The target is large ribosomal subunit protein eL38B from Schizosaccharomyces pombe.

Target sequence: MPRQVTDIKLFLQLAHRGDATSARVKKNQNKAVKFKLRCSRYLYTLVVADAKKAEKLRQSLPPALTVTEVGKKA

Starting antibody Fv, with heavy (HC) and light (LC) chains each numbered sequentially: VH: QVQLVQSGAEVKKPGASVKVSCKAFGYTFTDSAIHWVRQAPGQGLEWVGWIYPGNGRTRYAQKFQGRVTMTRDTSISTAYMELSRLRSDDTAVYYCARQDLRREKPAFDYWGQGTMVTVSS VL: DIQMTQSPSSVSASVGDRVTIACQASQSDLLYLNWYQQRPGKAPQLLIYKDSTLHSGVPSRFSGSGSGTDFTLTINSLQPEDFATYYCQQTVKYPFTFGGGTKLEIK

The two are predicted to dock like this:
Amino acid sequence: MPRQVTDIKLFLQLAHRGDATSARVKKNQNKAVKFKLRCSRYLYTLVVADAKKAEKLRQSLPPALTVTEVGKKA
Amino acid sequence: QVQLVQSGAEVKKPGASVKVSCKAFGYTFTDSAIHWVRQAPGQGLEWVGWIYPGNGRTRYAQKFQGRVTMTRDTSISTAYMELSRLRSDDTAVYYCARQDLRREKPAFDYWGQGTMVTVSS
Amino acid sequence: DIQMTQSPSSVSASVGDRVTIACQASQSDLLYLNWYQQRPGKAPQLLIYKDSTLHSGVPSRFSGSGSGTDFTLTINSLQPEDFATYYCQQTVKYPFTFGGGTKLEIK
Repeated sequence: MPRQVTDIKLFLQLAHRGDATSARVKKNQNKAVKFKLRCSRYLYTLVVADAKKAEKLRQSLPPALTVTEVGKKA
Repeated sequence: QVQLVQSGAEVKKPGASVKVSCKAFGYTFTDSAIHWVRQAPGQGLEWVGWIYPGNGRTRYAQKFQGRVTMTRDTSISTAYMELSRLRSDDTAVYYCARQDLRREKPAFDYWGQGTMVTVSS
Repeated sequence: DIQMTQSPSSVSASVGDRVTIACQASQSDLLYLNWYQQRPGKAPQLLIYKDSTLHSGVPSRFSGSGSGTDFTLTINSLQPEDFATYYCQQTVKYPFTFGGGTKLEIK
């Protein structure tokens, strides 16, 4: 089930959960970055408008999480 | 009515192994992670690692990597932590604690009663 | 590792007093903090998560605040059952680290 998260700190904590298996990162045409995190119950989504904050979050994701970078299509 | 019940106290010699159990009650075992946290006498809390019972994945603090193994048996809603090559500074109370994965709550909301492991020469 | 430094390490107070406990992280401004209470001889119990959200059943005299690397737990109008050790915890970066604890003693 999809669930939108608006809080970067919460998204990062969700990514460290044992049931978090993969993430997708997509840069949209308007330079906002969309993150999707697969957990057992929900697909969590976060949109980060600031490119610097998005890169900080991207680099903070746990190394064991399988992260797929998607092309620049919206 | 969520409850975690741990196995009883253990006395071990250096070099031995110990396996502590944590039986979960009052919730669906695969809907939460189980964390293990230890506390040496008179000291603070130290995170050991977690296991997710839904798929058996684990993560250990680097300090314990190579000496700790966390497992589970979903048929009896029980998590286990085994610590090998024990030494005197492993003497501690070992707690299991639940993180509810159905919520966006990054905290340990229920704890077992603790299991005292004493390692004496 | 993110080190969590609590201060003071102990505090003496009377029933009815207001107490503030500080927790400082060694790095990162992407932290949400948890706070736990541990009474003597008992397992820790969750008080606060996400910096300031009270766990179910926790009295409103407890509150949490802070951001970045600096966080506080405040206990208003201390009760006899509040004399315990308090721990902060981060769960953002492995290993999940706790503060060293603050022991709250009766004066």

All structures and binding outcomes here are predictions from a computer model of the interface, not measurements.

## Variant 1: LC L30→G

LC L30, in CDR-L1, rests against target L12 and K56. Removing its side chain leaves predicted affinity about the same, and the starting design remains the incumbent. The glycine only grazes target K9, which suggests that the leucine's packing contributes little.

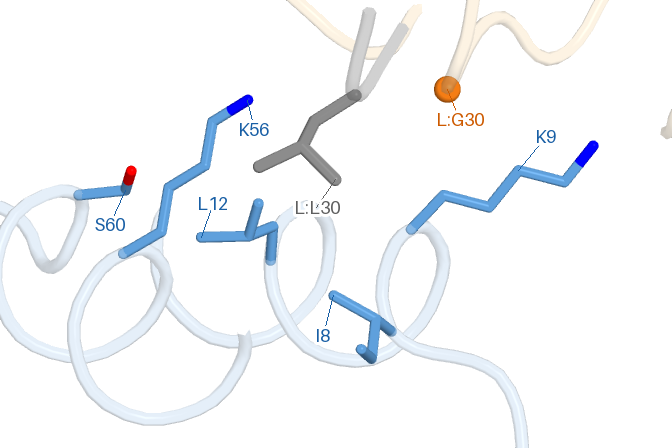
LC L30→G near target K9, L12 and K56, with the old side chain gray, the new residue orange and target residues blue. Here and below, any dashes link polar atoms that lie close in one sampled model; a bond that most other predictions lack is treated as absent in the text.

## Variant 2: HC Y52→A

In CDR-H2, HC Y52 lies against the target loop residues G18 and D19. Alanine brings no clear predicted gain or loss and is not kept. It still touches target G18, and HC N55 gains a hydrogen bond to that residue's backbone, perhaps compensating for the missing ring.

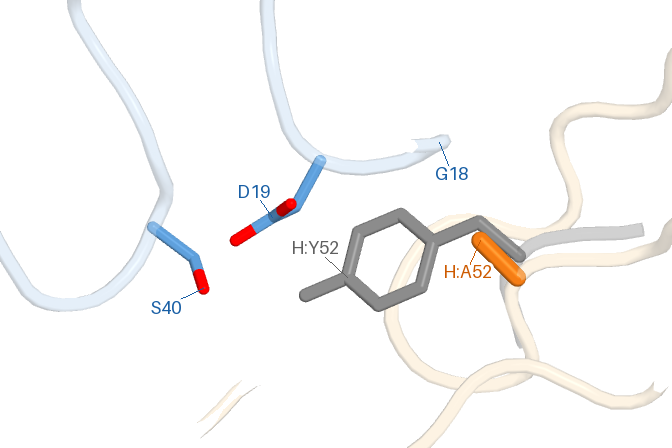
HC Y52→A beside target G18, D19 and S40.

## Variant 3: HC R59→L

HC R59, also in CDR-H2, only brushes target A64. With leucine, predicted affinity increases greatly, and this variant becomes the incumbent. The leucine makes no lasting target contact, although LC L30 now reaches target I8. The contacts do not explain so large a gain. Removing a positive charge near a basic target may help.

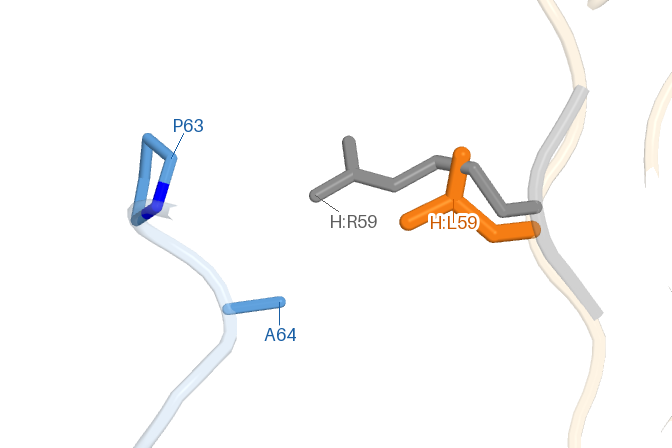
HC R59→L near target P63 and A64.

## Variant 4: HC E104→I

HC E104, in CDR-H3, forms a salt bridge with target R3 and a hydrogen bond to Y44, while lying against both and against L10 and L14. Isoleucine gives a large predicted loss, so glutamate stays. Packing with target L10, L14 and Y44 survives, but the polar bonds vanish. Hydrophobic contact apparently cannot replace the carboxylate.

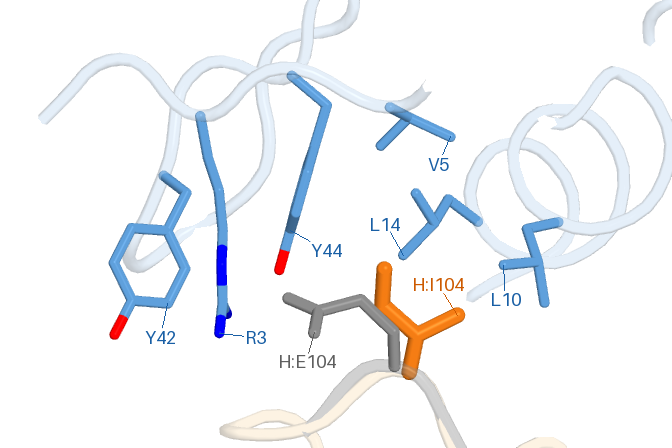
HC E104→I among target R3, L10, L14 and Y44.

## Variant 5: HC A33→T + HC Q99→D + HC R103→F + LC V92→G

HC A33 has no stable target contact, HC Q99 grazes target R17, and HC R103 bonds to R17 through its own backbone. LC V92 touches target L12 and Q13, and its backbone bonds to H16. The combination is predicted to bind better and becomes the incumbent.

HC T33 now skims target G18 and D19, HC D99 settles against R17, and HC F103 retains the backbone bond. The LC G92 backbone bonds to target Q13 and H16. Adding an acid and removing an arginine may suit this basic target, but no single mutation can take the credit.

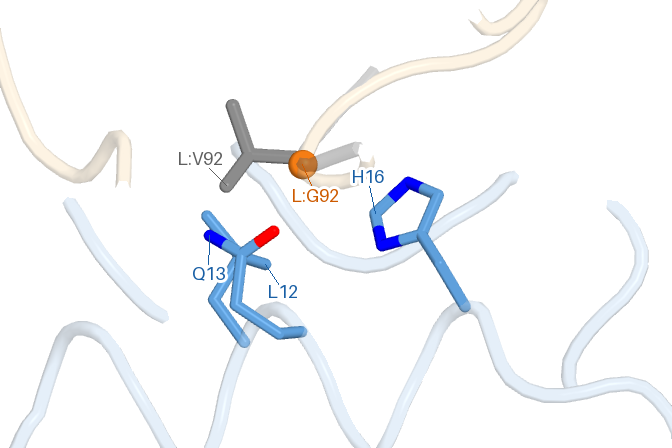
LC V92→G beside target L12, Q13 and H16.

## Variant 6: LC G92→N

LC G92, in CDR-L3, holds target Q13 and H16 through backbone hydrogen bonds alone. Asparagine yields a slight predicted gain and is carried forward. It keeps the bond to target H16, fits against L12 and Q13, and hydrogen-bonds to the K9 backbone. The backbone bonds from HC L101 to target R17 and from LC L31 to target K9 are lost, which may limit the benefit.

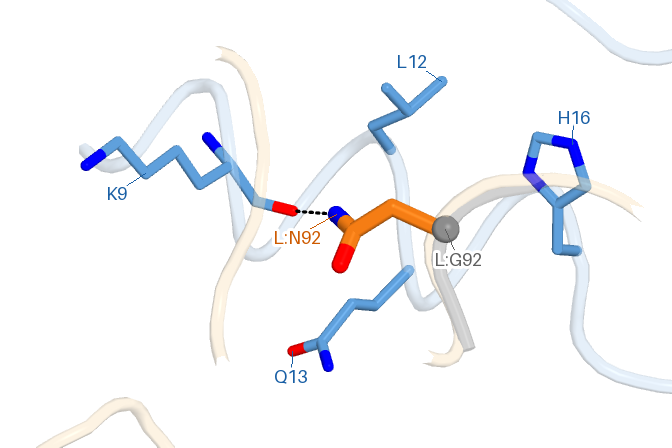
LC G92→N with target K9, L12, Q13 and H16.

## Variant 7: HC D100→N

HC D100, in CDR-H3, makes only glancing contact with target R17. The asparagine variant is expected to be a much weaker binder and is dropped. The new residue's backbone bonds to target R41, but the antibody shifts and HC D31 loses its salt bridge with R41. The negative charge may support the loop's shape or attract the nearby target arginines.

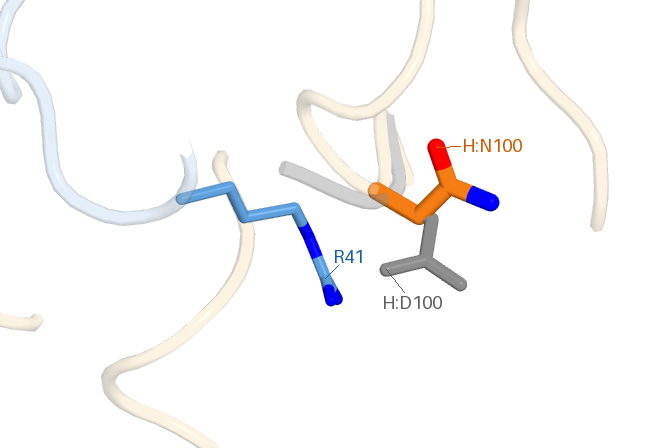
HC D100→N near target R41, with the old binder laid onto the new pose.

## Variant 8: HC E104→V

Valine replaces the glutamate that bonds to target R3 and Y44 and leans on L10 and L14. Predicted affinity decreases sharply, and the incumbent stands. Valine reaches only target L10, and the binder changes position. A short, branched hydrocarbon cannot form the polar bonds that probably anchor this loop.

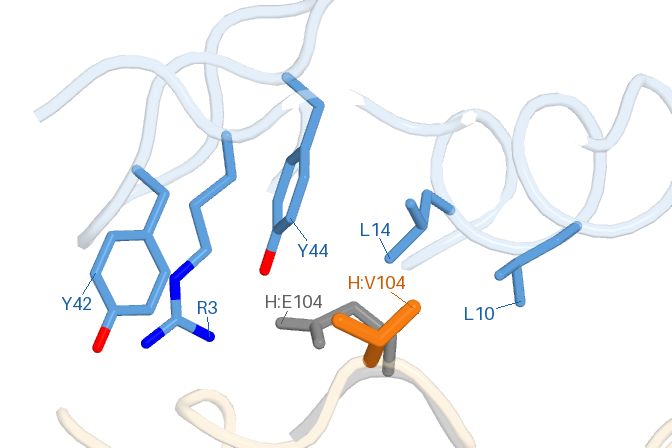
HC E104→V among target R3, L10, L14 and Y44.

## Variant 9: HC D99→Q + HC P106→F + LC T91→L + LC N92→V

HC D99 touches target R17, HC P106 meets target L10 and Q13, and LC T91 hydrogen-bonds to Q13. LC N92 spans target K9, L12, Q13 and H16. Together, the mutations are predicted to bind worse, and none is kept.

HC Q99 still touches target R17, and HC F106 extends to target L14 and R17. However, LC L91 loses the bond to target Q13, and LC V92 the bond to the K9 backbone. The added packing may not repay the lost hydrogen bonds, though the effects cannot be separated.

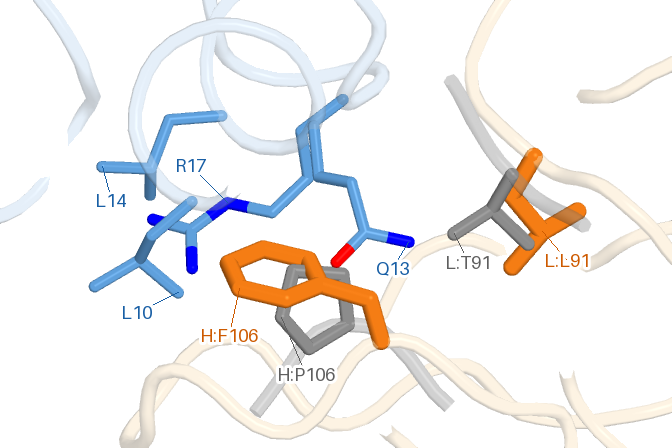
HC P106→F + LC T91→L with target L10, Q13, L14 and R17.

## Variant 10: HC R57→T

From CDR-H2, HC R57 hydrogen-bonds to the backbone of target G18 and A20. Threonine causes a large predicted loss and is rejected. The model cannot place this variant reliably, so its contacts are unknown. Threonine is plausibly too short to bridge the target loop as arginine does.

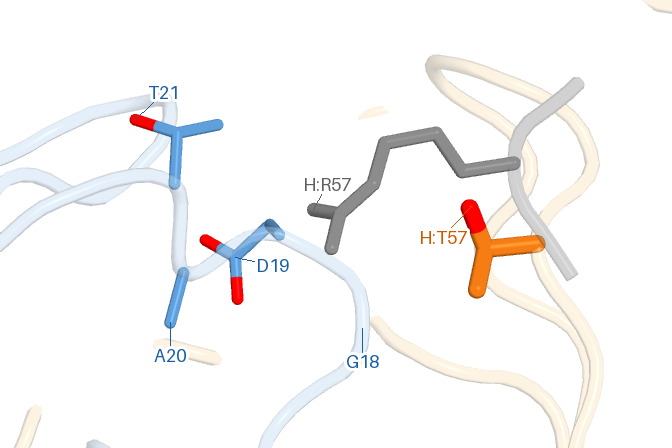
HC R57→T beside target G18, D19, A20 and T21.

## Variant 11: HC D99→E

This mutation lengthens the CDR-H3 acid that sits against target R17. Predicted affinity is essentially unchanged, so aspartate stays. Glutamate also contacts target R17, while other contacts come and go across the interface. The position seems to tolerate either length.

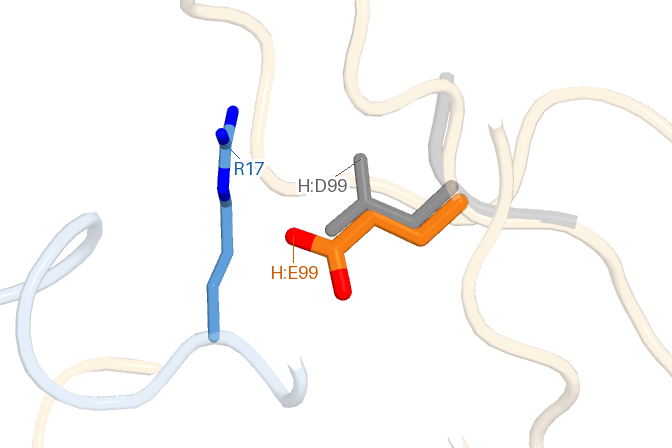
HC D99→E next to target R17.

## Variant 12: HC E104→L

Leucine takes the place of HC E104, the partner of target R3, L10, L14 and Y44. The variant is predicted to bind far worse, and the incumbent is retained. In a shifted pose, leucine touches target L10 and Y44 but makes no polar bond. Since it is close to glutamate in size, the missing carboxylate is the likely cause.

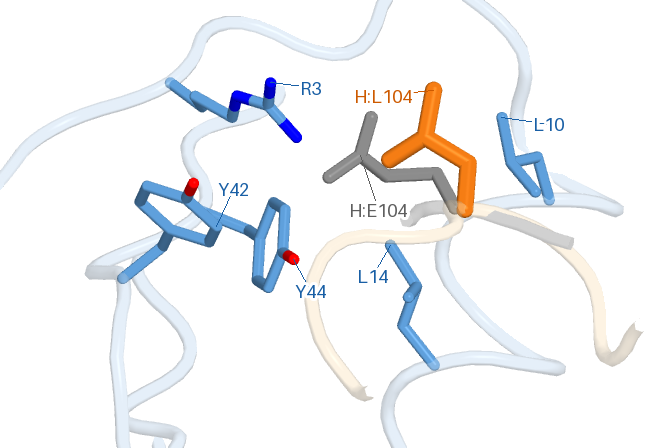
HC E104→L among target R3, L10, L14 and Y44.

## Variant 13: LC L31→E

LC L31, in CDR-L1, has only marginal contact with target K9. Glutamate produces a large predicted loss and is not adopted. It finds no steady partner, the binder moves, and HC R57 loses its bond to target A20. The local contacts do not explain this, but adding negative charge evidently does not always help against a basic target.

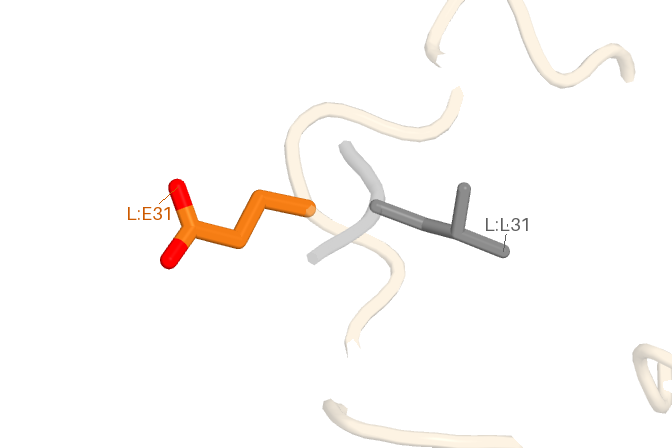
LC L31→E, with the old binder laid onto the new pose and no target residue close enough to draw.

## Variant 14: LC Y32→M

LC Y32 hydrogen-bonds to target D7 and lies across D7, K9, L10 and Q13. With methionine, predicted affinity decreases, so tyrosine stays. Methionine preserves the contacts with the target helix but loses D7. The ring and its hydroxyl probably help by joining packing and hydrogen bonding in one side chain.

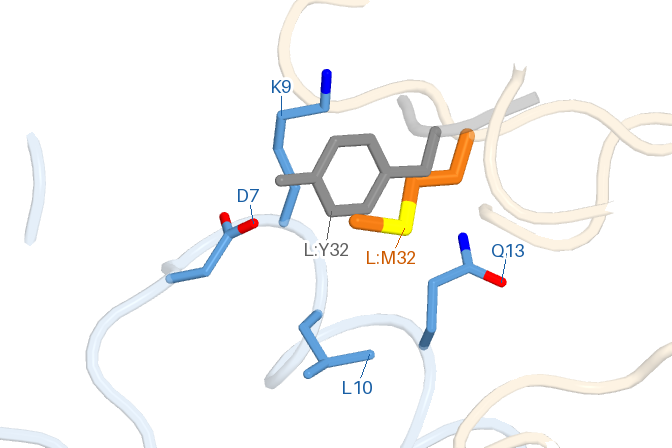
LC Y32→M with target D7, K9, L10 and Q13.

## Variant 15: HC E104→D

Aspartate shortens the side chain that bonds to target R3 and Y44 and contacts L10 and L14. Predicted binding stays about level, and the incumbent keeps glutamate.

Aspartate preserves the salt bridge and hydrogen bond. It gives up target L10 and L14, which gain contacts from LC K50 and HC P106 respectively. Set beside isoleucine, valine and leucine, this points to the carboxylate as the feature that matters.

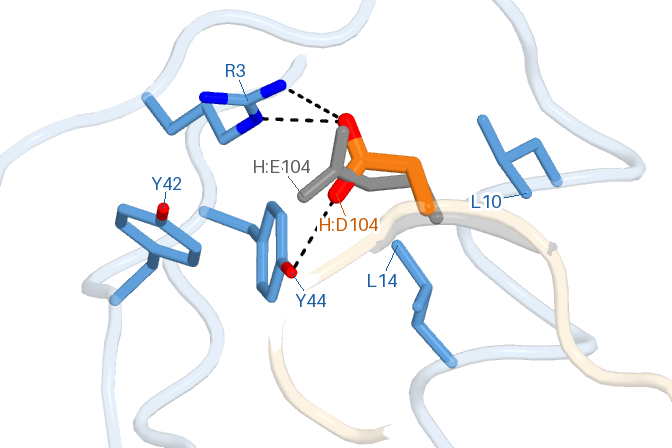
HC E104→D among target R3, L10, L14 and Y44.

## Variant 16: LC N92→Y

LC N92 bonds to the target K9 backbone and to H16, and nestles against L12 and Q13. The tyrosine variant is expected to be a weaker binder and is set aside. It retains target L12 and the backbone bond to H16 but loses K9 and Q13. A compact amide seems to fit this helix face better than a large ring.

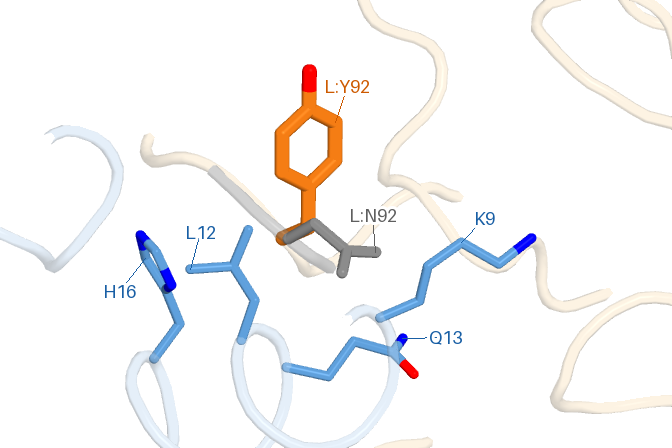
LC N92→Y beside target K9, L12, Q13 and H16.

## Variant 17: HC W50→T + HC R57→Q + HC L101→N + LC T91→S

HC W50 covers target G18, and HC R57 bonds to the G18 and A20 backbone. HC L101 rests on target R17 and D19, while LC T91 bonds to target Q13. The predicted loss is large, and the incumbent stands.

In an altered pose, HC N101 hydrogen-bonds to target R17, D19 and S40. HC T50 and LC S91 lose steady contact, and HC Q57 holds only target G18. The new polar bonds apparently cannot offset the losses, but no one mutation can be blamed.

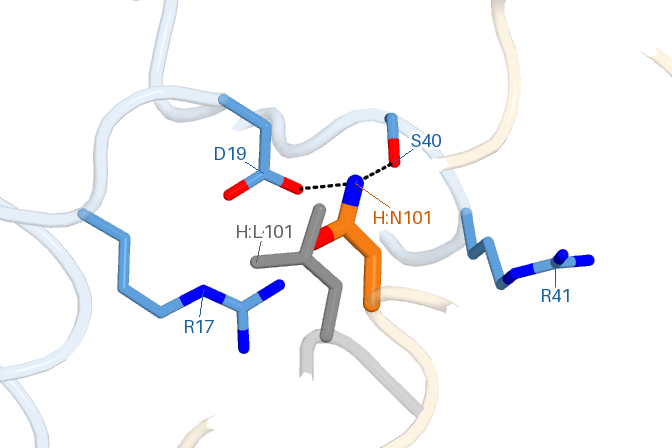
HC L101→N with target R17, D19, S40 and R41.

## Variant 18: LC Y94→P

In CDR-L3, LC Y94 lies against target H16 and P62 and hydrogen-bonds to the H16 backbone. Predicted affinity decreases steeply with proline, which is discarded. The position no longer holds the target, and the binder is displaced. Loss of the ring and hydroxyl is a likely cause, and proline may also distort the loop.

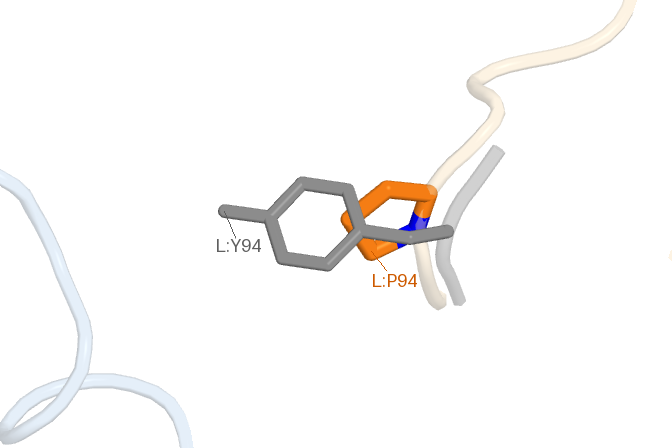
LC Y94→P, with the old binder laid onto the new pose and no target residue near enough to draw.

## Variant 19: HC Y52→Q

In the incumbent, HC Y52 leans on target D19. The glutamine variant is predicted to bind much worse and is not kept. No reliable pose emerges, so contacts offer no explanation. Because alanine was tolerated in the starting design, losing the ring is not a sufficient reason. Glutamine itself may fit poorly, or the intervening mutations may have made tyrosine more important.

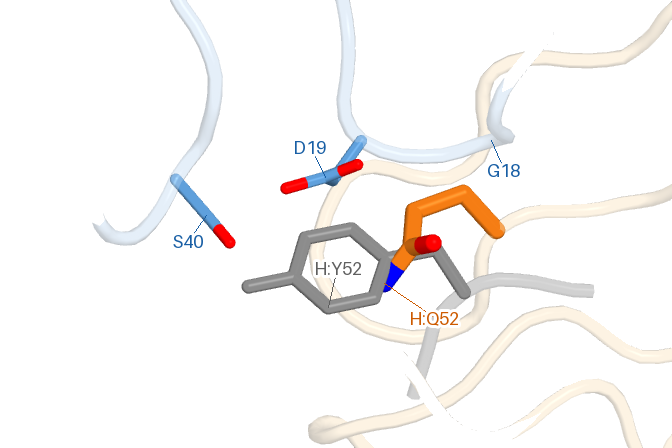
HC Y52→Q beside target G18, D19 and S40.

## The final design

The best design is variant 6, which carries HC A33→T + HC R59→L + HC Q99→D + HC R103→F + LC V92→N. It is predicted to bind far better than the starting design, and its interface is modelled with confidence.

Final sequence: VH: QVQLVQSGAEVKKPGASVKVSCKAFGYTFTDSTIHWVRQAPGQGLEWVGWIYPGNGRTLYAQKFQGRVTMTRDTSISTAYMELSRLRSDDTAVYYCARDDLRFEKPAFDYWGQGTMVTVSS VL: DIQMTQSPSSVSASVGDRVTIACQASQSDLLYLNWYQQRPGKAPQLLIYKDSTLHSGVPSRFSGSGSGTDFTLTINSLQPEDFATYYCQQTNKYPFTFGGGTKLEIK

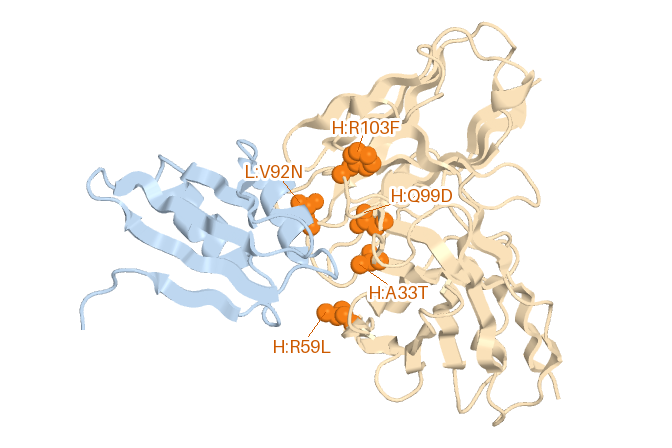
The final complex, with the target pale blue, the binder pale orange and side chains that differ from the start as orange spheres.

## What this target wants

The predictions most clearly favor an acid at HC 104, either glutamate or aspartate, to engage target R3 and Y44. Along the target loop from R17 to A20, they favor arginine at HC 57 to bond with the backbone, and accept either acid at HC 99. On the target helix from K9 to H16, they prefer side chains that both pack and hydrogen-bond: tyrosines at LC 32 and LC 94 and, by a smaller margin, asparagine at LC 92.

Positions with little direct contact also count, with leucine preferred at HC 59 and LC 31 and aspartate at HC 100. The predictions argue against aliphatic residues at HC 104, threonine at HC 57, glutamine at HC 52, glutamate at LC 31, tyrosine at LC 92 and proline at LC 94, and against trading established hydrogen bonds for extra hydrophobic bulk.